Student: How can an antibody grip a site where greasy side chains sit among exposed backbone groups and charges? The target is an LTXXQ motif family protein from Methylobacter.

Target sequence: MRTSKLATALFLSLFIPIANAEDMAFLLNSTPTERAASQTRFMKTKLNLSQDEVTKIQEINREYAEKIEPVLKGSGISFLKMRDIKAILEQKDDALRSVLTPGQFDVYTNAKDELKQTLQQDLEHRSPL

Starting Fv: VH: QVQLQESGPGLVKPSETLSLTCTVSGFSISSNSWHWVRQAPGKGLEWLGVITGSGRTAYNTPFTSRLTISVDTSKNQFSLKLSSVTAADTAVYYCARNSDDVLDHWGQGTLVTVSS VL: EIVLTQSPDFQSVTPKEKVTITCRASQSVYSFLHWYQQKPDQSPKLLIKHASTLESGIPSRFSGSGSGTDFTLTINSLEAEDAATYYCQQSFSAPVTFGQGTKLEIK

The two are predicted to dock like this:
């Protein structure tokens, strides 16, 4: 029963501040470069990426962080933003599927909650850029 | 001051298309999103859909095949067309401004009666 | 789609009394729950946004609380002009939905 539901759950927790605005501040104050770099570091270790794979994954993470940026920080209705970011993340998963082995993609899919936590930790404890 | 005013025919025959326009004054329509909400006589509020200033839409599920919401930024207006109407579509129709995910300004509403 | 259930459907109350109206969501809407007042033959008027934030120009006797699935609108000292129907509305997920309404009458 694994599908895009995991991506939807990650999107909702990233985009809807449940407790306070401080839970979202690390995303709103970050750059797409910082988000992509954190994601690439996590995936390199978690998926045991070769050097050639790191190069490809780095570009995918950069490209999609840049695509998400205007939606994440733009004005608009929250449920429309969530719909748009979900679609972008589904496209990112398709791009990752074309570079990762099926085994690596399964590990990535099952690690999305850990990735979110690592991203939050990296961005909350970094020095201002 | 932001004001919204619905306009259109008050009587529509069954199977025809209900067409309403909301005129926005005191505020640029392109800066916000805009909703249509209706209320059948003696009943509660029913959301129909929303349009952004750039023209993106979302519709309530029962209406996806017969509802069109559009925006005309040059006239500072947005509109509703609901095709194939029946008596069940008799209602007061409201337009409303979206601000921070809330409906902070509403038109006065216009009653549309569907009758032969 | 998210169903909002209000309680009570109807309440007759004496001026100056405290009134509470509840709204329960069929799934979490977090704080994306808003309250509107509608007097007879008038359009709805926003009272409370994001569960607990009072809209500008609304008397301080109105307050809102809750998060997730359970929400409350409170009128601390009812005035005659508060006779109206009250609706909760969620904006967390499309389709946008409203509660069935609570009609408040003054004795």
């Amino acid at each position: 029963m694994r599908t895009s539901k995991l991506a939807t759950a990650l999107f909702l927790s990233l985009f809807i501040p449940i407790a306070n605005a401080e839970d979202m501040a690390f995303l709103l104050n970050s750059t797409p470069t910082e988000r992509a770099a954190s994601q690439t570091r996590f995936m390199k270790t978690k998926l045991n990426l070769s050097q050639d794979e790191v190069t490809k994954i780095q570009e995918i993470n950069r490209e999609y962080a840049e695509k998400i940026e205007p939606v994440l920080k733009g004005s608009g209705i929250s449920f429309l933003k969530m719909r748009d970011i979900k679609a972008i993340l589904e496209q990112k998963d398709d791009a990752l599927r074309s570079v990762l082995t099926p085994g690596q993609f399964d590990v990535y899919t099952n690690a999305k909650d850990e990735l979110k936590q690592t991203l939050q930790q990296d961005l909350e404890h970094r020095s201002p850029l | 001051q932001v004001q919204l005013q619905e306009s259109g025919p008050g009587l529509v025959k069954p199977s025809e298309t209900l067409s309403l326009t909301c005129t926005v004054s005191g505020f640029s329509i392109s800066s916000n999103s805009w909703h249509w909400v209706r209320q059948a006589p003696g009943k509660g509020l029913e959301w129909l859909g929303v349009i952004t200033g750039s023209g993106r839409t979302a519709y309530n599920t029962p209406f996806t095949s017969r509802l069109t919401i559009s925006v005309d930024t040059s006239k500072n207006q947005f509109s509703l067309k609901l095709s194939s109407v029946t008596a069940a579509d008799t209602a007061v129709y409201y337009c409303a401004r979206n601000s921070d995910d809330v409906l902070d300004h509403w038109g006065q509403g216009t009653l549309v009666t569907v009758s032969s | 789609e998210i169903v909002l259930t209000q309680s009570p459907d109807f309440q007759s109350v004496t001026p100056k009394e405290k009134v509470t109206i509840t709204c329960r969501a069929s799934q979490s809407v977090y704080s994306f729950l808003h309250w509107y007042q509608q007097k007879p033959d008038q359009s709805p008027k926003l009272l409370i946004k994001h569960a607990s934030t009072l809209e500008s120009g609304i008397p301080s006797r109105f307050s809102g609380s809750g998060s997730g699935t359970d929400f409350t609108l409170t009128i601390n000292s009812l005035e005659a002009e508060d006779a109206a129907t009250y609706y909760c509305q969620q904006s967390f997920s499309a389709p946008v939905t409203f509660g069935q309404g609570t009609k408040l009458e003054i004795k």

Tutor: It has to cover the greasy parts while giving buried polar groups new partners in place of water. All structures and binding outcomes here are computed, not measured. Numbering is sequential along each chain; binder residues carry VH or VL, and the rest are the target's.

Student: VH Asp101 hydrogen-bonds to the side chain and backbone of target Ser78, which VL Phe32 grazes. How does VH Asp101Tyr + VL Phe32Gln look for binding?

Tutor: Poor; predicted binding deteriorates. No reliable pose emerges, so loss of those hydrogen bonds is only a possible cause.

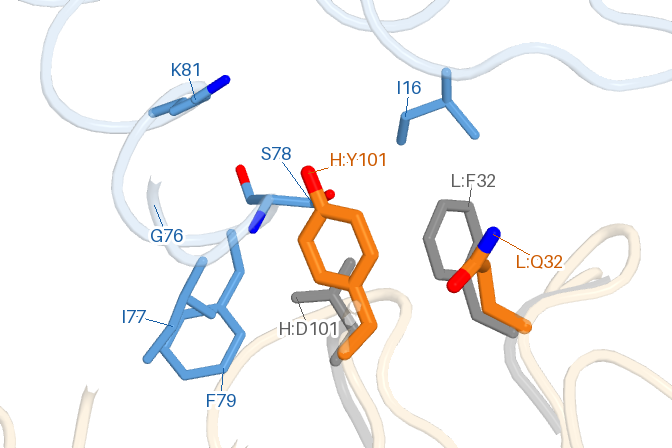
VH Asp101Tyr + VL Phe32Gln overlaid on the parent pose near Ile77, Ser78 and Phe79, with old side chains gray, new ones orange and target residues blue. These views use one predicted model apiece and draw its polar contacts as dashes; the description keeps to bonds found in a majority of the models.

Student: VH Ala58 brushes target Phe79, Leu80 and Arg83. Does VH Ala58Thr + VH Asp101Ser, again changing Ser78's partner, weaken binding?

Tutor: Yes, it is predicted to. The pose is uncertain, but serine may be too short to reproduce aspartate's bonds.

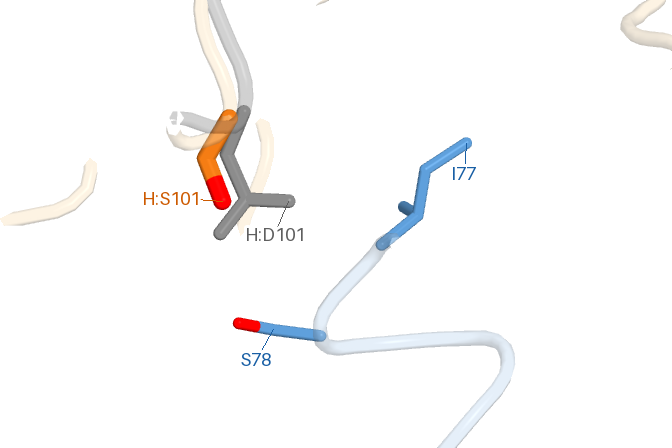
VH Asp101Ser overlaid on the parent pose beside target Ile77 and Ser78.

Student: VL Val96 rests against target Phe79. Does the antibody bind better with VH Asp101Tyr + VL Val96Tyr?

Tutor: No, worse in the model, with no dependable pose. These variants all remove VH Asp101, which suggests it matters, though none changes it alone.

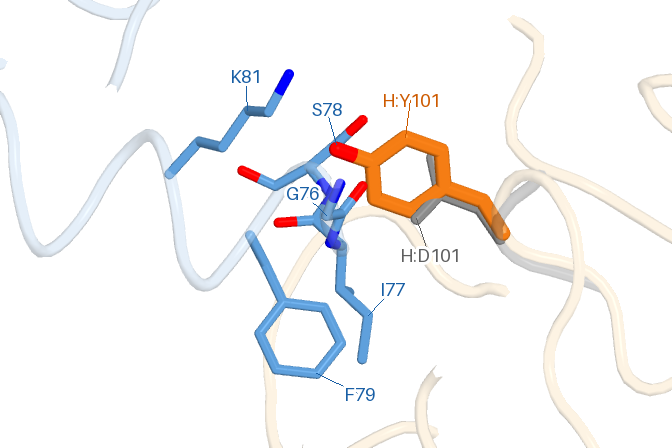
VH Asp101Tyr overlaid on the parent pose near target Ile77, Ser78 and Phe79.

Student: VH Ser33 lies against target Ile77 and VL Phe92 against Ile16, while VL Ser93 skims Phe79. How does VH Ser33Gln + VL Phe92Leu + VL Ser93Phe look?

Tutor: Promising: predicted binding improves, and this becomes the parent sequence. The pose shifts. VH Gln33 meets Gly76 and hydrogen-bonds to the Ile77 backbone, VH Asn98 and VH Asp100 bond to the Ser75 backbone, and VH Ala58 settles against Phe79. The new VL residues touch only lightly. Better pairing with the target loop's backbone may explain the gain, but no single replacement can claim it.

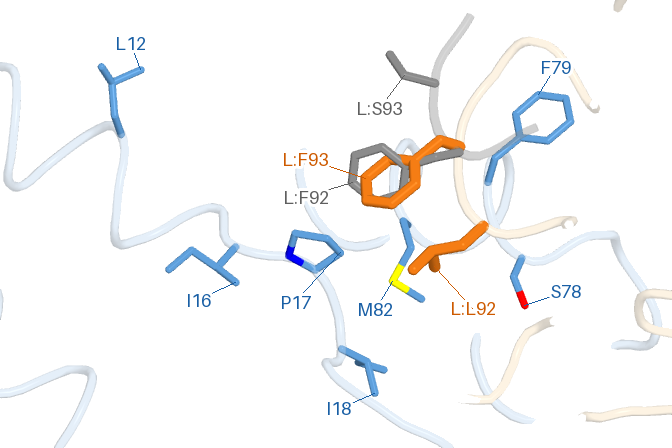
VL Phe92Leu + VL Ser93Phe near target Ile16, Ser78, Phe79 and Met82.

Student: VL Tyr30 now has no stable contact. Does VL Tyr30Ile weaken binding?

Tutor: No, it strengthens predicted binding and is carried forward. VL Ile30 meets Ala21, Met24 and Ala25, while VL Phe32 reaches Leu28 and VL Leu92 reaches Met24. Covering this nonpolar helix face probably outweighs a lost bond from VH Asn98 to Ser75.

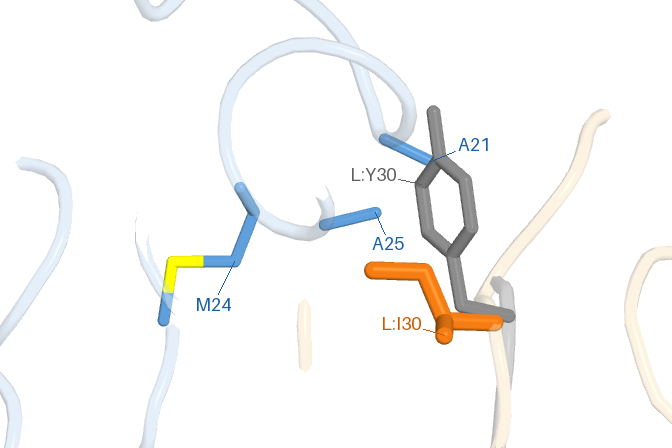
VL Tyr30Ile by target Ala21, Met24 and Ala25, with the earlier binder overlaid on the new pose.

Student: VH Arg56 forms a salt bridge with target Asp84, and VH Asn98 grazes Gly76 and Ile77. VL Ser91 contacts Ile77 and shares a backbone hydrogen bond with Phe79. Is binding better with VH Arg56Gly + VH Asn98Tyr + VL Ser91Thr?

Tutor: No, far worse by prediction, with no trustworthy pose. Removing the salt bridge or crowding the loop could each be responsible.

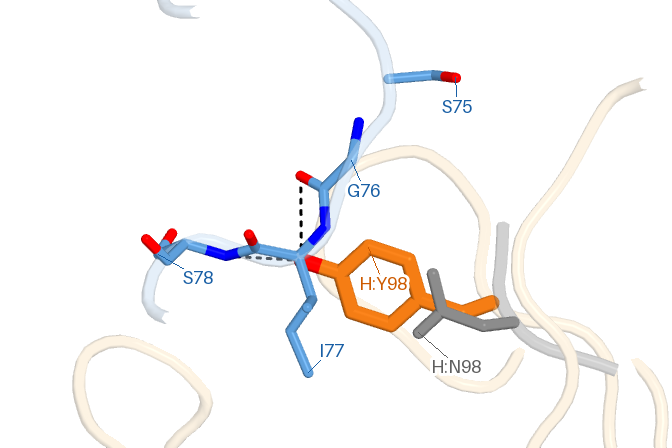
VH Asn98Tyr beside target Ser75 through Ser78.

Student: VL Phe32 lies against target Leu28 and Ser78, and VL Phe93 against Asn20 and Met82. How does VL Phe32His + VL Phe93Tyr look?

Tutor: Poor; computed binding declines. VL His32 hydrogen-bonds to Ser78 but leaves Leu28, VL Tyr93 only skims Leu12 and Phe79, and VL Ile30 loses Met24 and Ala25. The polar gain apparently cannot repay the lost packing.

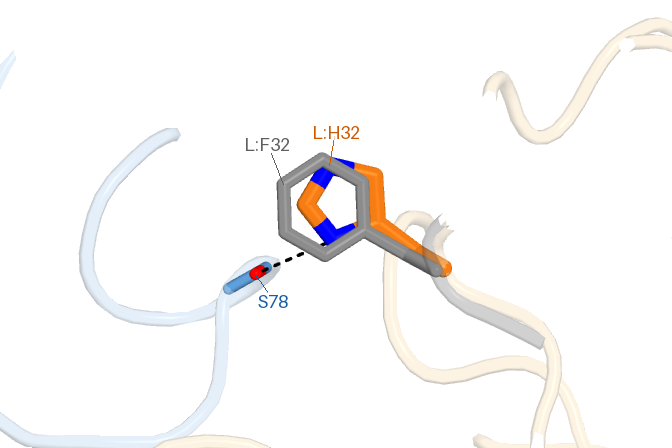
VL Phe32His by target Ser78, with the earlier binder overlaid on the new pose.

Student: VL Leu92 nestles among target Ala21, Met24 and Met82, and VL Ala94 meets Phe79. Does VL Leu92His + VL Ala94Leu weaken binding?

Tutor: Yes, greatly, in the prediction, and the pose is unresolved. Histidine may be too polar for that patch, or leucine too bulky beside Phe79.

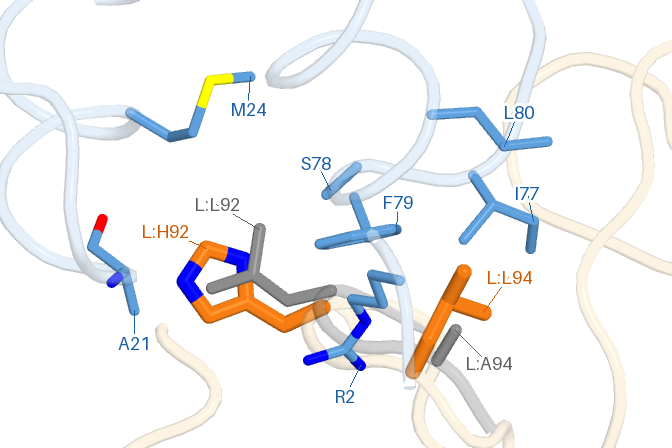
VL Leu92His + VL Ala94Leu near target Ala21, Met24 and Phe79.

Student: Is binding better with VL Ser91Asp, where serine holds target Ile77 and the Phe79 backbone?

Tutor: No, it is predicted to be worse. Both contacts survive, and Ile77 even gains packing from VH Gln33 and VH Val50, so the contacts don't explain it. Partly burying a charge may be the cost.

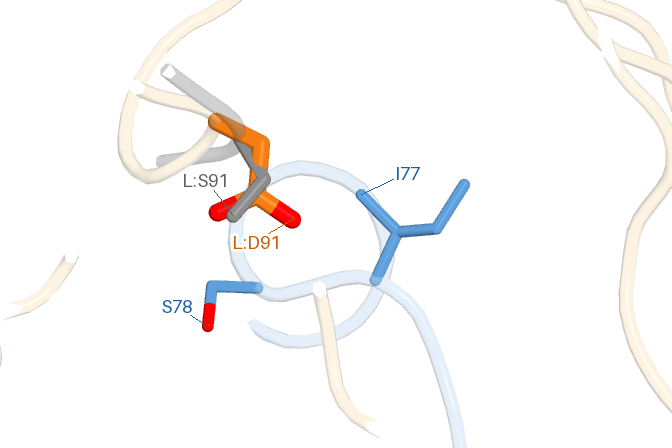
VL Ser91Asp beside target Ile77 and Ser78.

Student: VH Asp100 lightly touches target Ser75 and Gly76, while VL Phe32 spans Leu28 and Ser78. How does VH Asp100Leu + VL Phe32Val look?

Tutor: Very poor; modelled binding falls sharply. Neither new residue keeps a stable contact, VL Ser91 releases Ile77 and Phe79, and VL Ile30 loses Met24. Valine may be too small to bridge helix and loop, though the VH replacement could contribute.

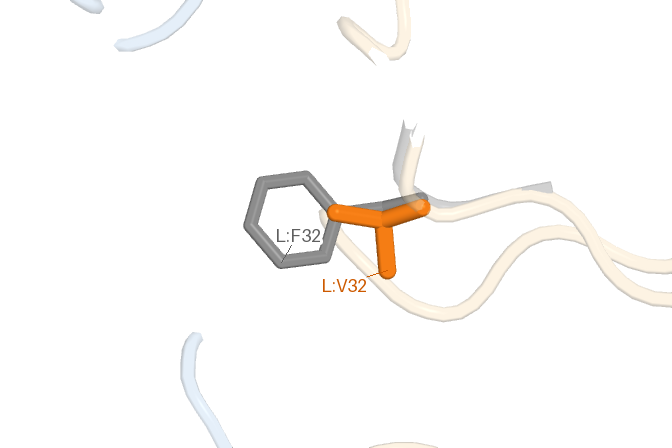
VL Phe32Val, with the earlier binder overlaid on the new pose and no target residue near enough to draw.

Student: VL Ile30 covers target Ala21, Met24 and Ala25, and VL Ser31 has no lasting contact. Does VL Ile30Tyr + VL Ser31Lys weaken binding?

Tutor: No, it greatly strengthens predicted binding, giving a new parent sequence. VL Tyr30 lies against Ala25 and hydrogen-bonds to Asn29, while VL Lys31 finds no steady partner. Tyrosine lost to isoleucine when its neighbor was serine, so lysine seems to help indirectly, in a way the contacts don't reveal.

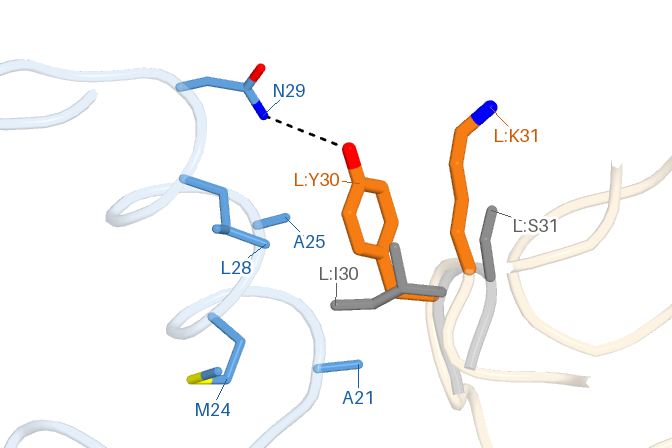
VL Ile30Tyr + VL Ser31Lys near target Ala25, Leu28 and Asn29.

Student: VL Ser91 still holds target Ile77 and the Phe79 backbone. Is binding better with VL Ser91Val?

Tutor: No, far worse in the model. Valine touches both residues but loses the backbone bond, and hydrogen bonds to Ile77, Ser75 and Asn29 vanish elsewhere. Its branched side chain may push the loop out of register.

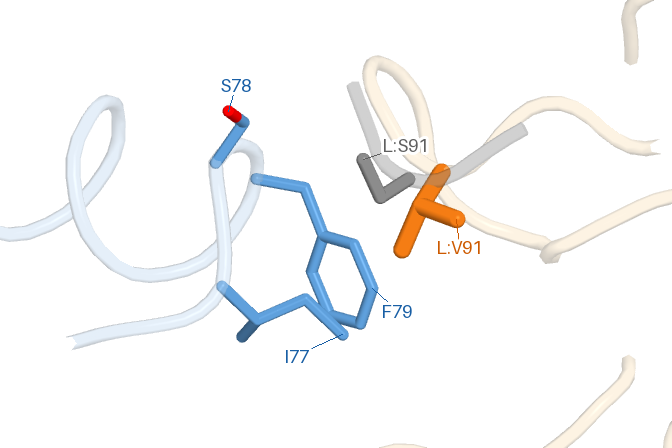
VL Ser91Val beside target Ile77, Ser78 and Phe79.

Student: VH Ala58 meets target Phe79, VL Leu92 meets Ala21, Met24 and Met82, and VL Phe93 meets Asn20. How does VH Ala58Ile + VL Leu92Phe + VL Phe93Lys look?

Tutor: Very poor; predicted binding drops steeply. VH Ile58 adds Leu80, VL Phe92 trades Met24 for Asn20, and VL Lys93 merely brushes Phe79. A hydrogen bond to Glu22 appears, but those to Ile77 and Asn29 go, perhaps because added bulk displaces the binder.

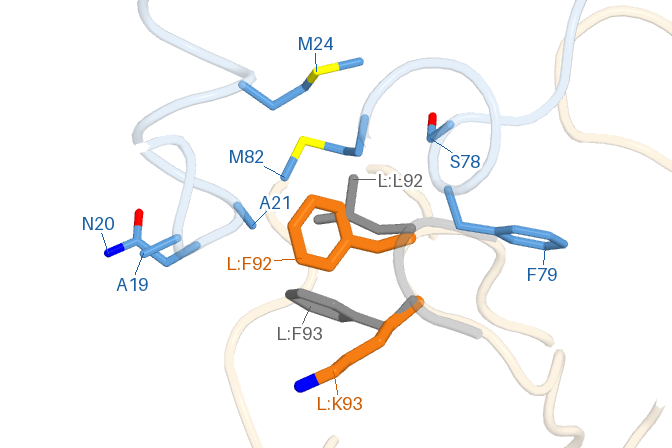
VL Leu92Phe + VL Phe93Lys near target Asn20, Ala21, Met24 and Met82.

Student: Does VL Leu92Asn alone, in that methionine-lined patch, weaken binding?

Tutor: Yes, the computed loss is large. Asparagine keeps Ala21 but loses Met24 and Met82, and VL Tyr30 loses its bond to Asn29. A polar amide probably cannot replace leucine's hydrocarbon against the methionines.

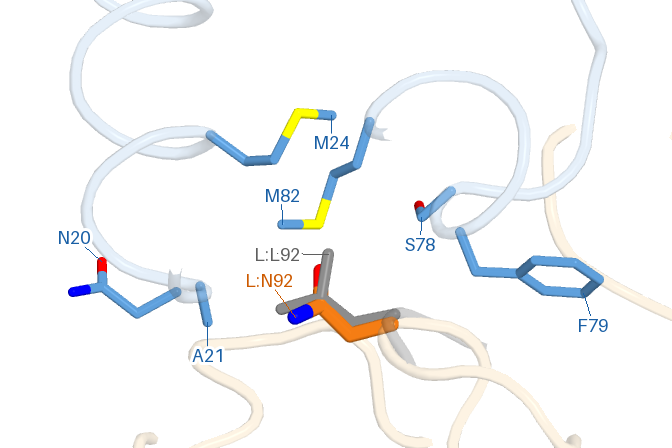
VL Leu92Asn near target Ala21, Met24 and Met82.

Student: VH Asp101 still hydrogen-bonds to target Ser78. Is binding better with VH Asp101Gly?

Tutor: No, it is expected to be worse. Glycine only skims Ser75 through Ile77. The Ser78 bonds and VL Ser91's bond to Phe79 disappear, although VH Asp100 gains a salt bridge with Lys81. This supports aspartate as a loop anchor, consistent with the tyrosine and serine variants.

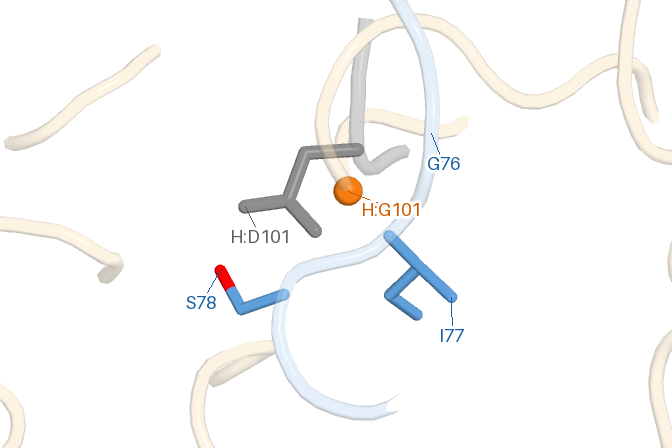
VH Asp101Gly beside target Gly76, Ile77 and Ser78.

Student: VH Val50 grazes target Phe79 and Leu80, VH Ser99 grazes Ser75, and VL Ser91 holds Ile77 and Phe79. How does VH Val50Ala + VH Ser99Asn + VL Ser91Ile look?

Tutor: Poor; predicted binding deteriorates. The new VH residues make only glancing contact. VL Ile91 presses against Ile77 and Phe79 without the backbone bond, and VH Gln33 loses its bond to Ile77. The resemblance to valine suggests crowding, though this variant doesn't isolate it.

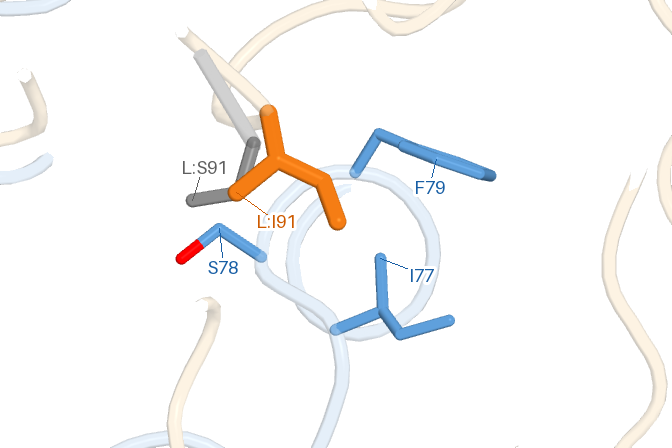
VL Ser91Ile beside target Ile77, Ser78 and Phe79.

Student: Which design is best overall?

Tutor: The one carrying VH Ser33Gln + VL Ser31Lys + VL Phe92Leu + VL Ser93Phe, with VL Tyr30 restored. It is predicted to bind far better than the start, and its interface is modelled confidently.

Final sequence: VH: QVQLQESGPGLVKPSETLSLTCTVSGFSISSNQWHWVRQAPGKGLEWLGVITGSGRTAYNTPFTSRLTISVDTSKNQFSLKLSSVTAADTAVYYCARNSDDVLDHWGQGTLVTVSS VL: EIVLTQSPDFQSVTPKEKVTITCRASQSVYKFLHWYQQKPDQSPKLLIKHASTLESGIPSRFSGSGSGTDFTLTINSLEAEDAATYYCQQSLFAPVTFGQGTKLEIK

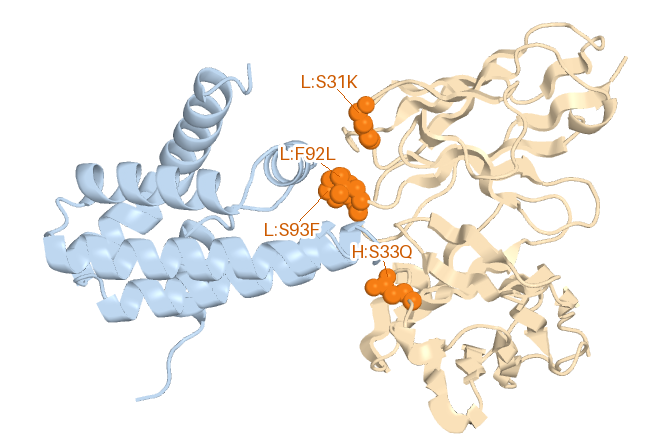
The whole final complex, with the target pale blue, the binder pale orange and side chains that differ from the start as orange spheres.

Student: So what does this target want from a binder?

Tutor: The predictions favor hydrogen bonds along the target loop from Ser75 to Phe79, supplied by VH Gln33, VH Asp101 and the backbones of VH Asp100 and a small VL Ser91. Around them, VH Trp47, VH Ala58, VL Ala94 and VL Val96 enclose Phe79, and VH Arg56 pairs with Asp84.

On the neighboring helices, they favor aliphatic VL Leu92 against the methionines, aromatic VL Phe32 and VL Phe93 against Leu28 and Asn20 respectively, and VL Tyr30 bonding to Asn29, with VL Lys31 beside it. They disfavor branching or charge at VL position 91, polarity at VL position 92, and removing VH Asp101. Extra packing seems a poor trade when it costs the loop's hydrogen bonds.